Scientist: The surface this minibinder covers is a pair of strands, the turn between them and the flanking helices of p53 and DNA damage-regulated protein 1 from Mucoromycota.

The target is: MDILPVLEERERIADEILTDKLAIVDYDRKRNSNREALNKLKKELKNESKVWINLGDMFIRMEKDKVQTLVNKDQQHLDSEISKLHENMKEKSTRLEQIEKGNIERMGGFNLKPIEAKDIYNITRMK

The starting binder is: MSKRETLEEVENLGGDYEIVALNKKGEEVLRYFSGGDLTIDEIIEIVEKYADFDSNFKVYTEEEIKQYQEEKKERYKKAEEEGLI

Backbone model:
Amino acid sequence: MDILPVLEERERIADEILTDKLAIVDYDRKRNSNREALNKLKKELKNESKVWINLGDMFIRMEKDKVQTLVNKDQQHLDSEISKLHENMKEKSTRLEQIEKGNIERMGGFNLKPIEAKDIYNITRMK
Amino acid sequence: MSKRETLEEVENLGGDYEIVALNKKGEEVLRYFSGGDLTIDEIIEIVEKYADFDSNFKVYTEEEIKQYQEEKKERYKKAEEEGLI
């Protein structure tokens, strides 16, 4: 059995997990920014009926209630995306563990190493 | 006909919406819409045509926007005086 494709699959899955982690960090930064925006709307902009919102390189002046709706919708979307990424990472971690378990079994049978190490270790003392 | 009616709905921009774009010098490109009913989604579609949309929704007071513009103008003016630009 060729071990190189197994090692390549392990690395691919590990890279995907890292990518998911980085995406979660980015989405969490956006959630924090949205939370700060909602707090500002409740405190510093409490008495304002219209506010400015930044969208890319542009500023838009619109009703505060509409801004709150937009930010809350984005917050719900971000919560959903983060949950999906966590679930994806969980599935990929399980798959990586299954590959590692299969790899250990192949390595053990290939090397016959357990006979050497375990025979030396004097198992009768471990009772 | 239905295409025509849809375009008229989009063209009927409502409310007191004001769109401002800033260049690197902090100068405004002022754009506004008036009249009709305009949803938040329709505003986002218009903004996406003119800007790289970023989902970071930061909110500002009128004073904060003005302060941002003045700070950019001042930095640019200093750079010109020092010969960097």

How do we judge substitutions in the binder?

Colleague: Every structure here is modelled, and every verdict on binding is a prediction from that modelled interface, not a measurement. Each mutant is made from the baseline, the best design so far, and replaces it only if computed binding goes up.

Scientist: Take V59->W. The valine nestles among target A37, K40, L41 and L45.

Colleague: Computed binding goes down. No reliable pose emerges, but tryptophan is probably too bulky for that pocket.

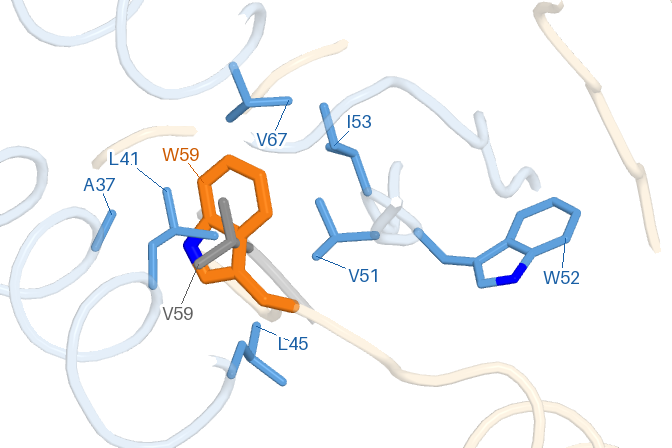
V59->W near target A37, L41 and L45, with the old side chain gray, the new orange and target residues blue. In every panel, a dashed line is a polar contact in that particular model; the discussion ignores those that don't recur across predictions.

Scientist: And I44->M/V59->L, in the same pocket? Binder I44 touches target L70.

Colleague: Computed binding holds level. M44 keeps that contact, and L59 reaches target I53 and V67, so the pocket seems to tolerate modest growth.

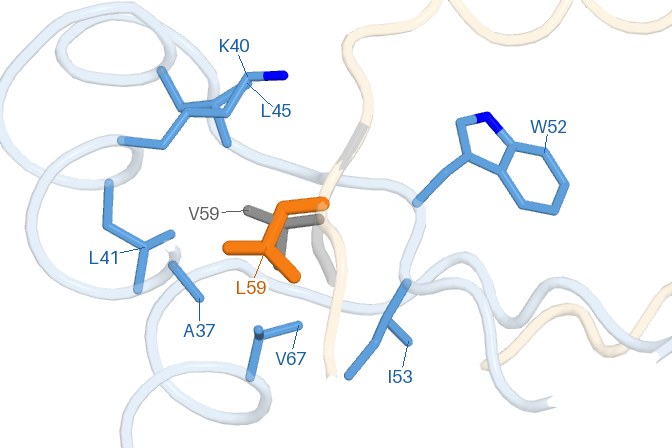
V59->L among target A37, L41, I53 and V67.

Scientist: What about A21->L, where alanine rests against target M58?

Colleague: There is little change in computed binding. Leucine meets the same methionine, apparently adding little here.

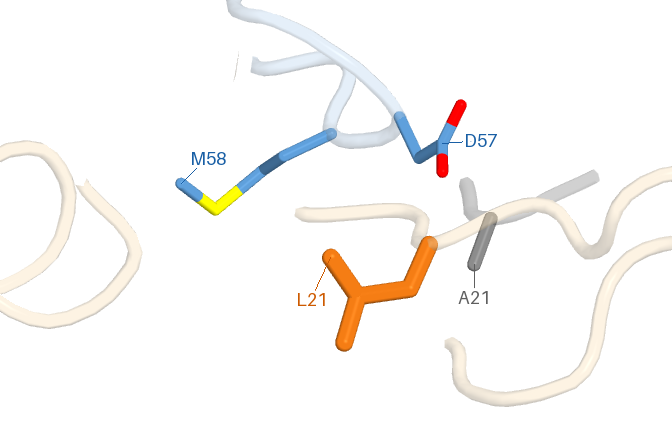
A21->L beside target D57 and M58.

Scientist: Binder E62 lies against target W52, hydrogen-bonds to it and forms a salt bridge with target R61. What does E62->I do?

Colleague: It sends computed binding down, with no dependable pose. Either the lost polar contacts or an awkward branched side chain could be responsible.

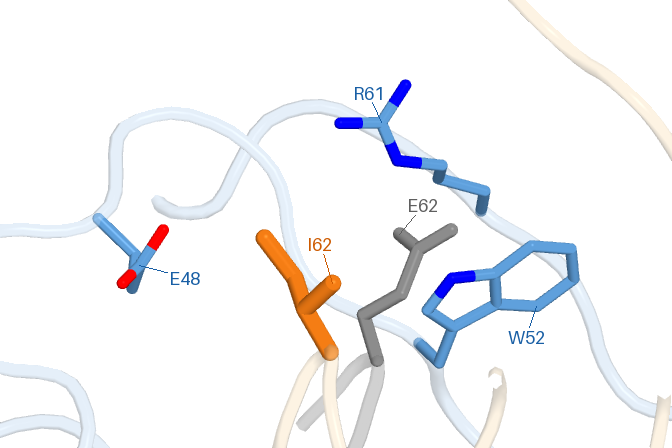
E62->I near target W52 and R61.

Scientist: L13->M changes a residue in the binder's first helix that has no steady target contact.

Colleague: Computed binding goes up sharply, and this becomes the baseline. The pose shifts: M13 meets target K66 and T69, while binder M1 reaches target L70, K73 and D74. Flexible methionine may let the first helix settle against the target's helix, outweighing contacts lost by the binder's second helix.

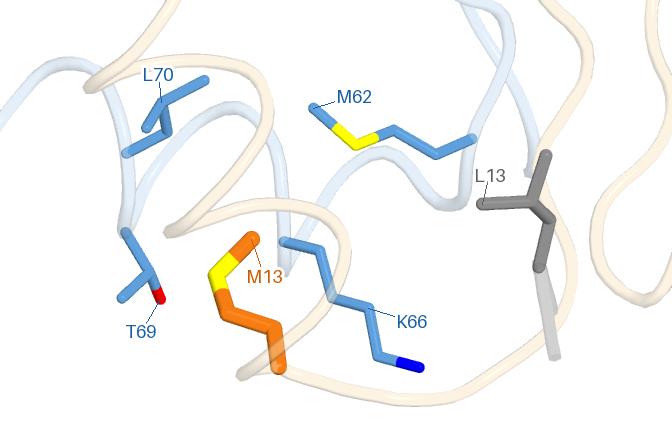
L13->M near target K66 and T69, with the old binder laid onto the new pose.

Scientist: Consider V47->W/Y60->L. V47 touches target M58; Y60 pairs backbones with target W52 and leans on its N54 and F59.

Colleague: Computed binding goes far down, and the pose is uncertain. Crowding by tryptophan or loss of the tyrosine ring could each explain it.

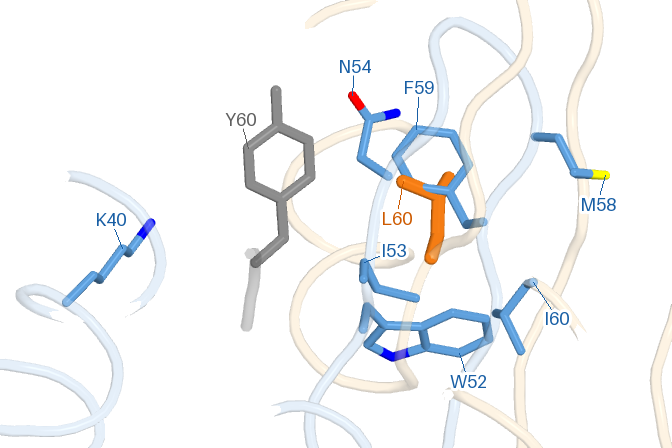
Y60->L near target W52, N54 and F59, laid onto the earlier pose.

Scientist: How about Y17->R/I19->L? Y17 grazes target I60, R61 and M62, and I19 contacts target M58 and I60.

Colleague: Computed binding goes down steeply. R17 forms a salt bridge with target E63 and L19 retains target I60, but the pose shifts and binder M1 loses its hold, which may outweigh the new bridge.

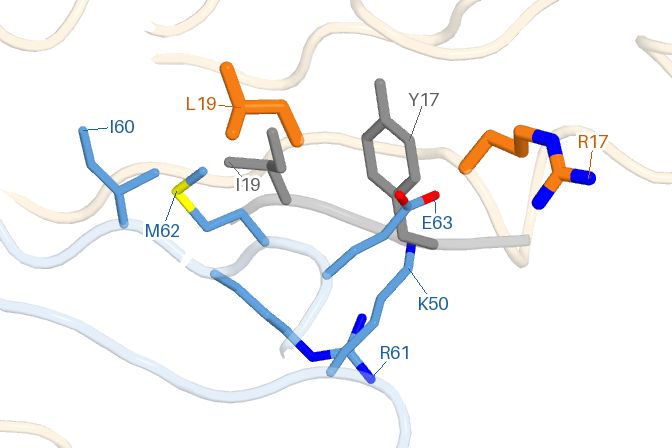
Y17->R/I19->L near target I60 and E63, with the old binder laid onto the new pose.

Scientist: F57->L replaces a ring surrounded by target I53, L55, L70, V71 and D74.

Colleague: Computed binding stays about the same. Leucine keeps only target I53 and V71, suggesting that the full ring is dispensable.

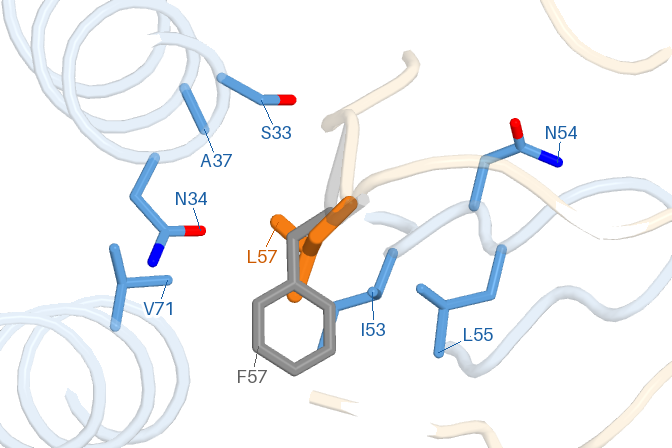
F57->L near target I53, L55 and V71.

Scientist: And E18->S/Y68->F? E18 touches target W52 and pairs backbones with its R61. Y68 hydrogen-bonds to target G56 and D57 and rests on its F59.

Colleague: Here computed binding goes down. S18 only skims the target, F68 keeps the ring contact without the hydrogen bonds, and the pose shifts, displacing binder M1. Either substitution could be the cause.

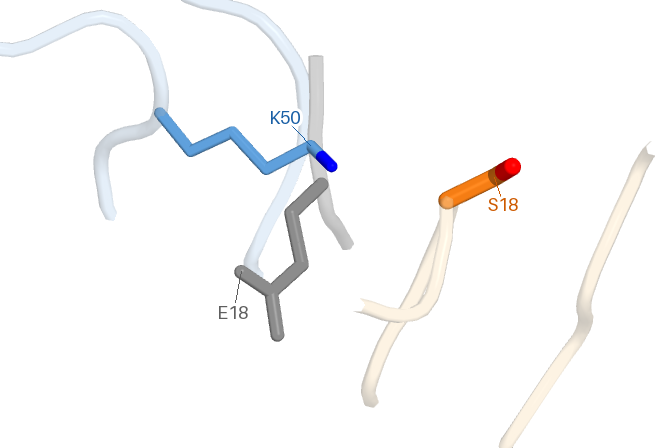
E18->S near target K50, with the old binder laid onto the new pose.

Scientist: E9->D shortens a side chain that lies along target L70 and K73, forming a salt bridge with the lysine.

Colleague: Computed binding goes down a long way. D9 keeps the bridge but misses target L70, and binder M1 loses contacts too. Reach seems to matter even with charge preserved.

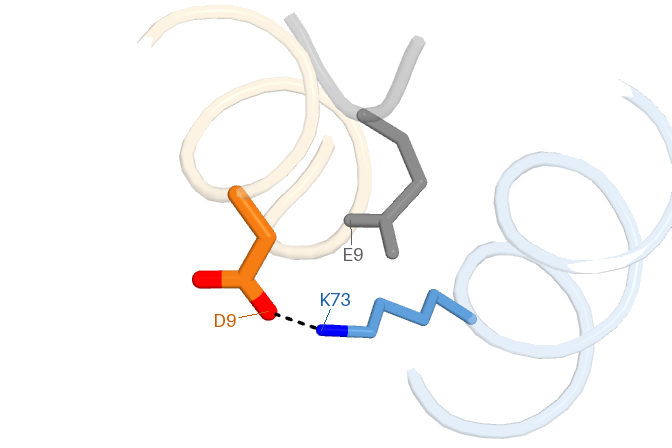
E9->D beside target K73, with the old binder laid onto the new pose.

Scientist: What of L7->A/S55->R? L7 brushes target I60, and S55 lightly touches target K30 and L55.

Colleague: The pair takes computed binding far down. A7 has no steady partner, R55 grazes target K30 and D74, and binder M1 loses its contacts. The first helix may be unsettled, though neither substitution is isolated.

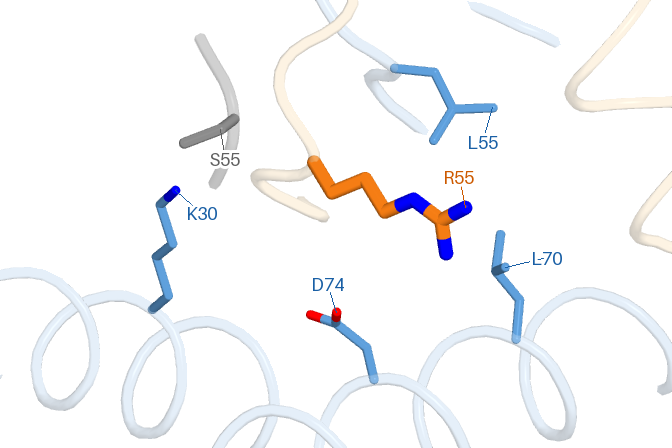
S55->R near target K30 and D74.

Scientist: Take M1->K/A21->K. M1 lies against target L70, K73 and D74, while A21 now only skims target D57 and M58.

Colleague: Computed binding goes down. K1 scarcely reaches the target. K21 meets target D57, but binder D52, Y68 and K72 lose contacts with that turn. Lysine may be disruptive at either site.

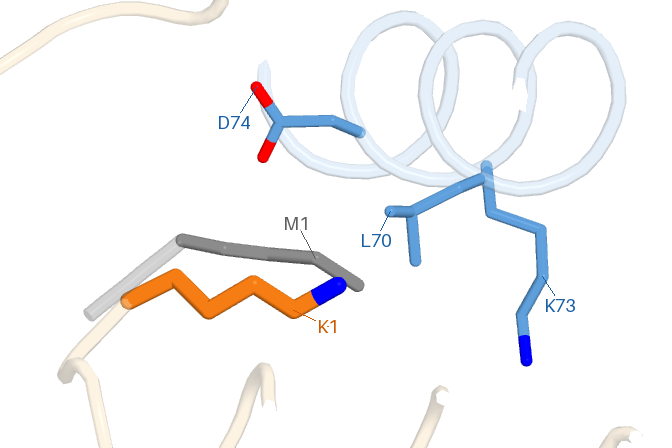
M1->K near target L70, K73 and D74.

Scientist: And V10->E/K72->I? V10 sits on target I60 and M62, and K72 forms a salt bridge with target D57.

Colleague: Down goes computed binding. Neither new residue holds a contact, and the pose shifts. Charge on a hydrophobic patch and a missing bridge are both plausible costs.

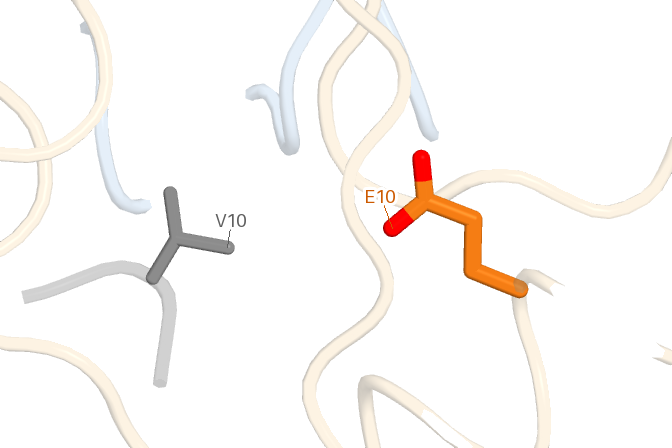
V10->E, with the old binder laid onto the new pose and no target residue close enough to draw.

Scientist: Binder K58 pairs backbones with target N54. What happens with K58->S?

Colleague: Computed binding is essentially unchanged. Serine keeps the hydrogen bond, so the backbone appears to do the work.

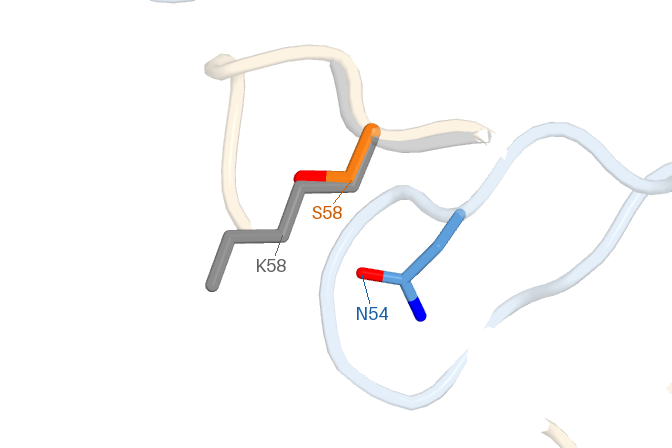
K58->S beside target N54.

Scientist: What about L7->Q, at the leucine that brushes target I60?

Colleague: Computed binding goes down heavily. Glutamine finds no steady contact, the pose shifts and binder M1 lets go. Both mutants lacking L7 fare badly, so it may brace the binder's own fold; its faint target contact explains little.

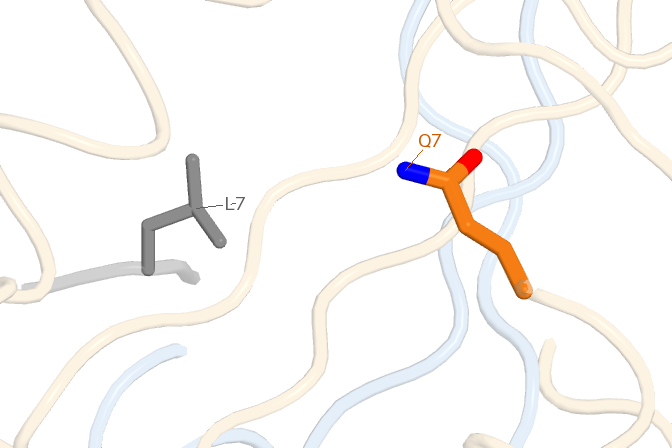
L7->Q, with the old binder laid onto the new pose and no target residue close enough to draw.

Scientist: Consider A21->L/D52->E. A21 skims target D57 and M58, and D52 pairs backbones with that aspartate despite their like charges.

Colleague: Computed binding goes up, and both join the baseline. L21 settles against target M58, binder L22 gains contact with target D57, and E52 keeps the same bonds and charge conflict. Snugger packing at the turn may help, but A21->L alone was neutral on the starting design, so neither substitution can take sole credit.

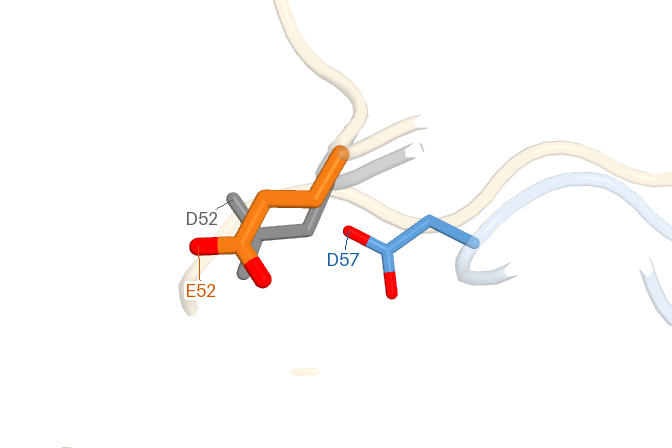
D52->E beside target D57.

Scientist: I65->T alters a residue resting on target W52 and F59.

Colleague: Computed binding hardly moves. Threonine retains only target F59, perhaps sufficient because binder E18 and V20 also cover the tryptophan.

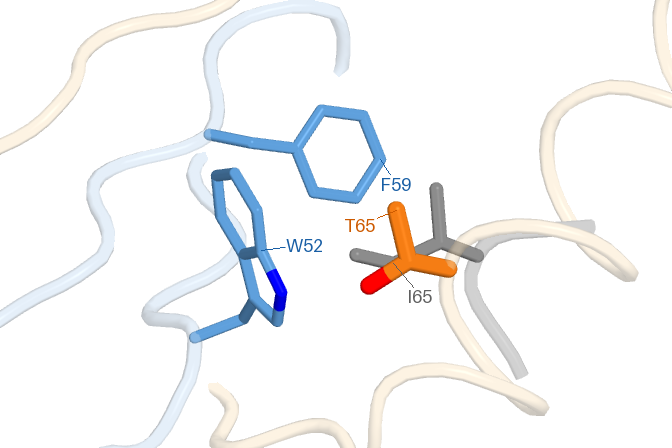
I65->T near target W52 and F59.

Scientist: How does D54->S/F57->M fare? D54 touches target L55 and pairs backbones with it, and F57 sits among target I53, L55, L70, V71 and D74.

Colleague: It leaves computed binding about level. S54 keeps the backbone pairing, and M57 keeps all those neighbours except I53. Methionine seems an adequate hydrophobic stand-in.

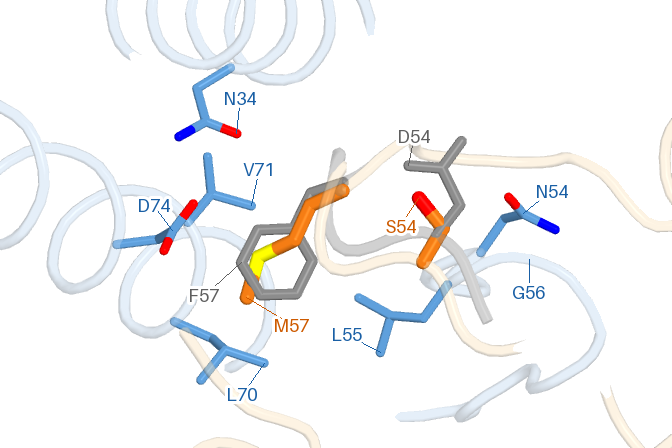
D54->S/F57->M near target L55, L70 and V71.

Scientist: And E62->A? In this baseline, the glutamate touches and hydrogen-bonds to target W52.

Colleague: Computed binding holds steady, although alanine makes no lasting contact. The earlier drop with isoleucine may therefore reflect its shape more than lost bonds, though the baselines differ.

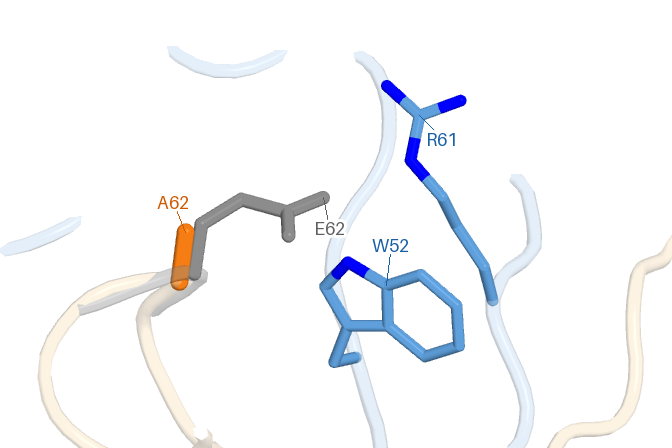
E62->A near target W52 and R61.

Scientist: Which design comes out best overall?

Colleague: The one carrying L13->M/A21->L/D52->E, with a confidently modelled interface and computed binding far above the start. Its sequence is: MSKRETLEEVENMGGDYEIVLLNKKGEEVLRYFSGGDLTIDEIIEIVEKYAEFDSNFKVYTEEEIKQYQEEKKERYKKAEEEGLI

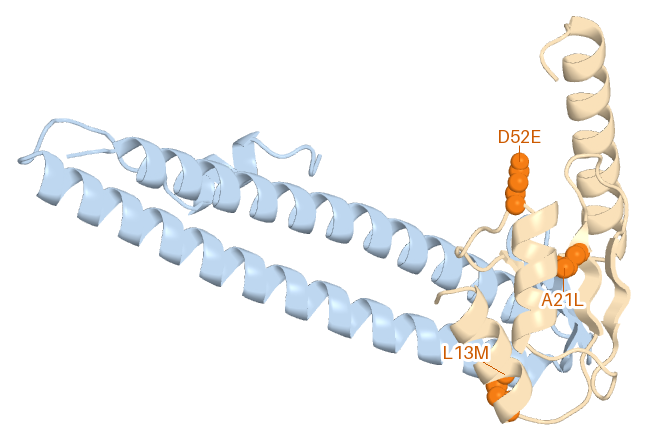
The final complex, with the target pale blue, the binder pale orange and L13->M/A21->L/D52->E as orange spheres.

Scientist: So what does this target want from a binder?

Colleague: The predictions favor backbone pairing along both target strands and their turn, through binder positions 18, 20, 22, 52, 54, 58 and 60. Hydrophobic side chains surround that pairing: binder V10 and I19 over target I60, and binder Y60 and Y68 over target F59. Binder L21, against target M58, is favored together with E52. Binder position 59 suits valine or leucine, and 57 accepts phenylalanine, leucine or methionine.

Against the target helix spanning K66 to D74, they favor the binder's long M1, E9 and M13 side chains, with L7 retained nearby. Binder positions 54, 58, 62 and 65 tolerate smaller residues.

In the binder, they disfavor tryptophan at 59, isoleucine at 62, a shorter acid at 9 and glutamine at 7. Charges at 1 and 10 are also suspect, though only from paired substitutions. More broadly, they favor keeping the first helix seated, since many mutants with lower computed binding loosen binder M1 from the target.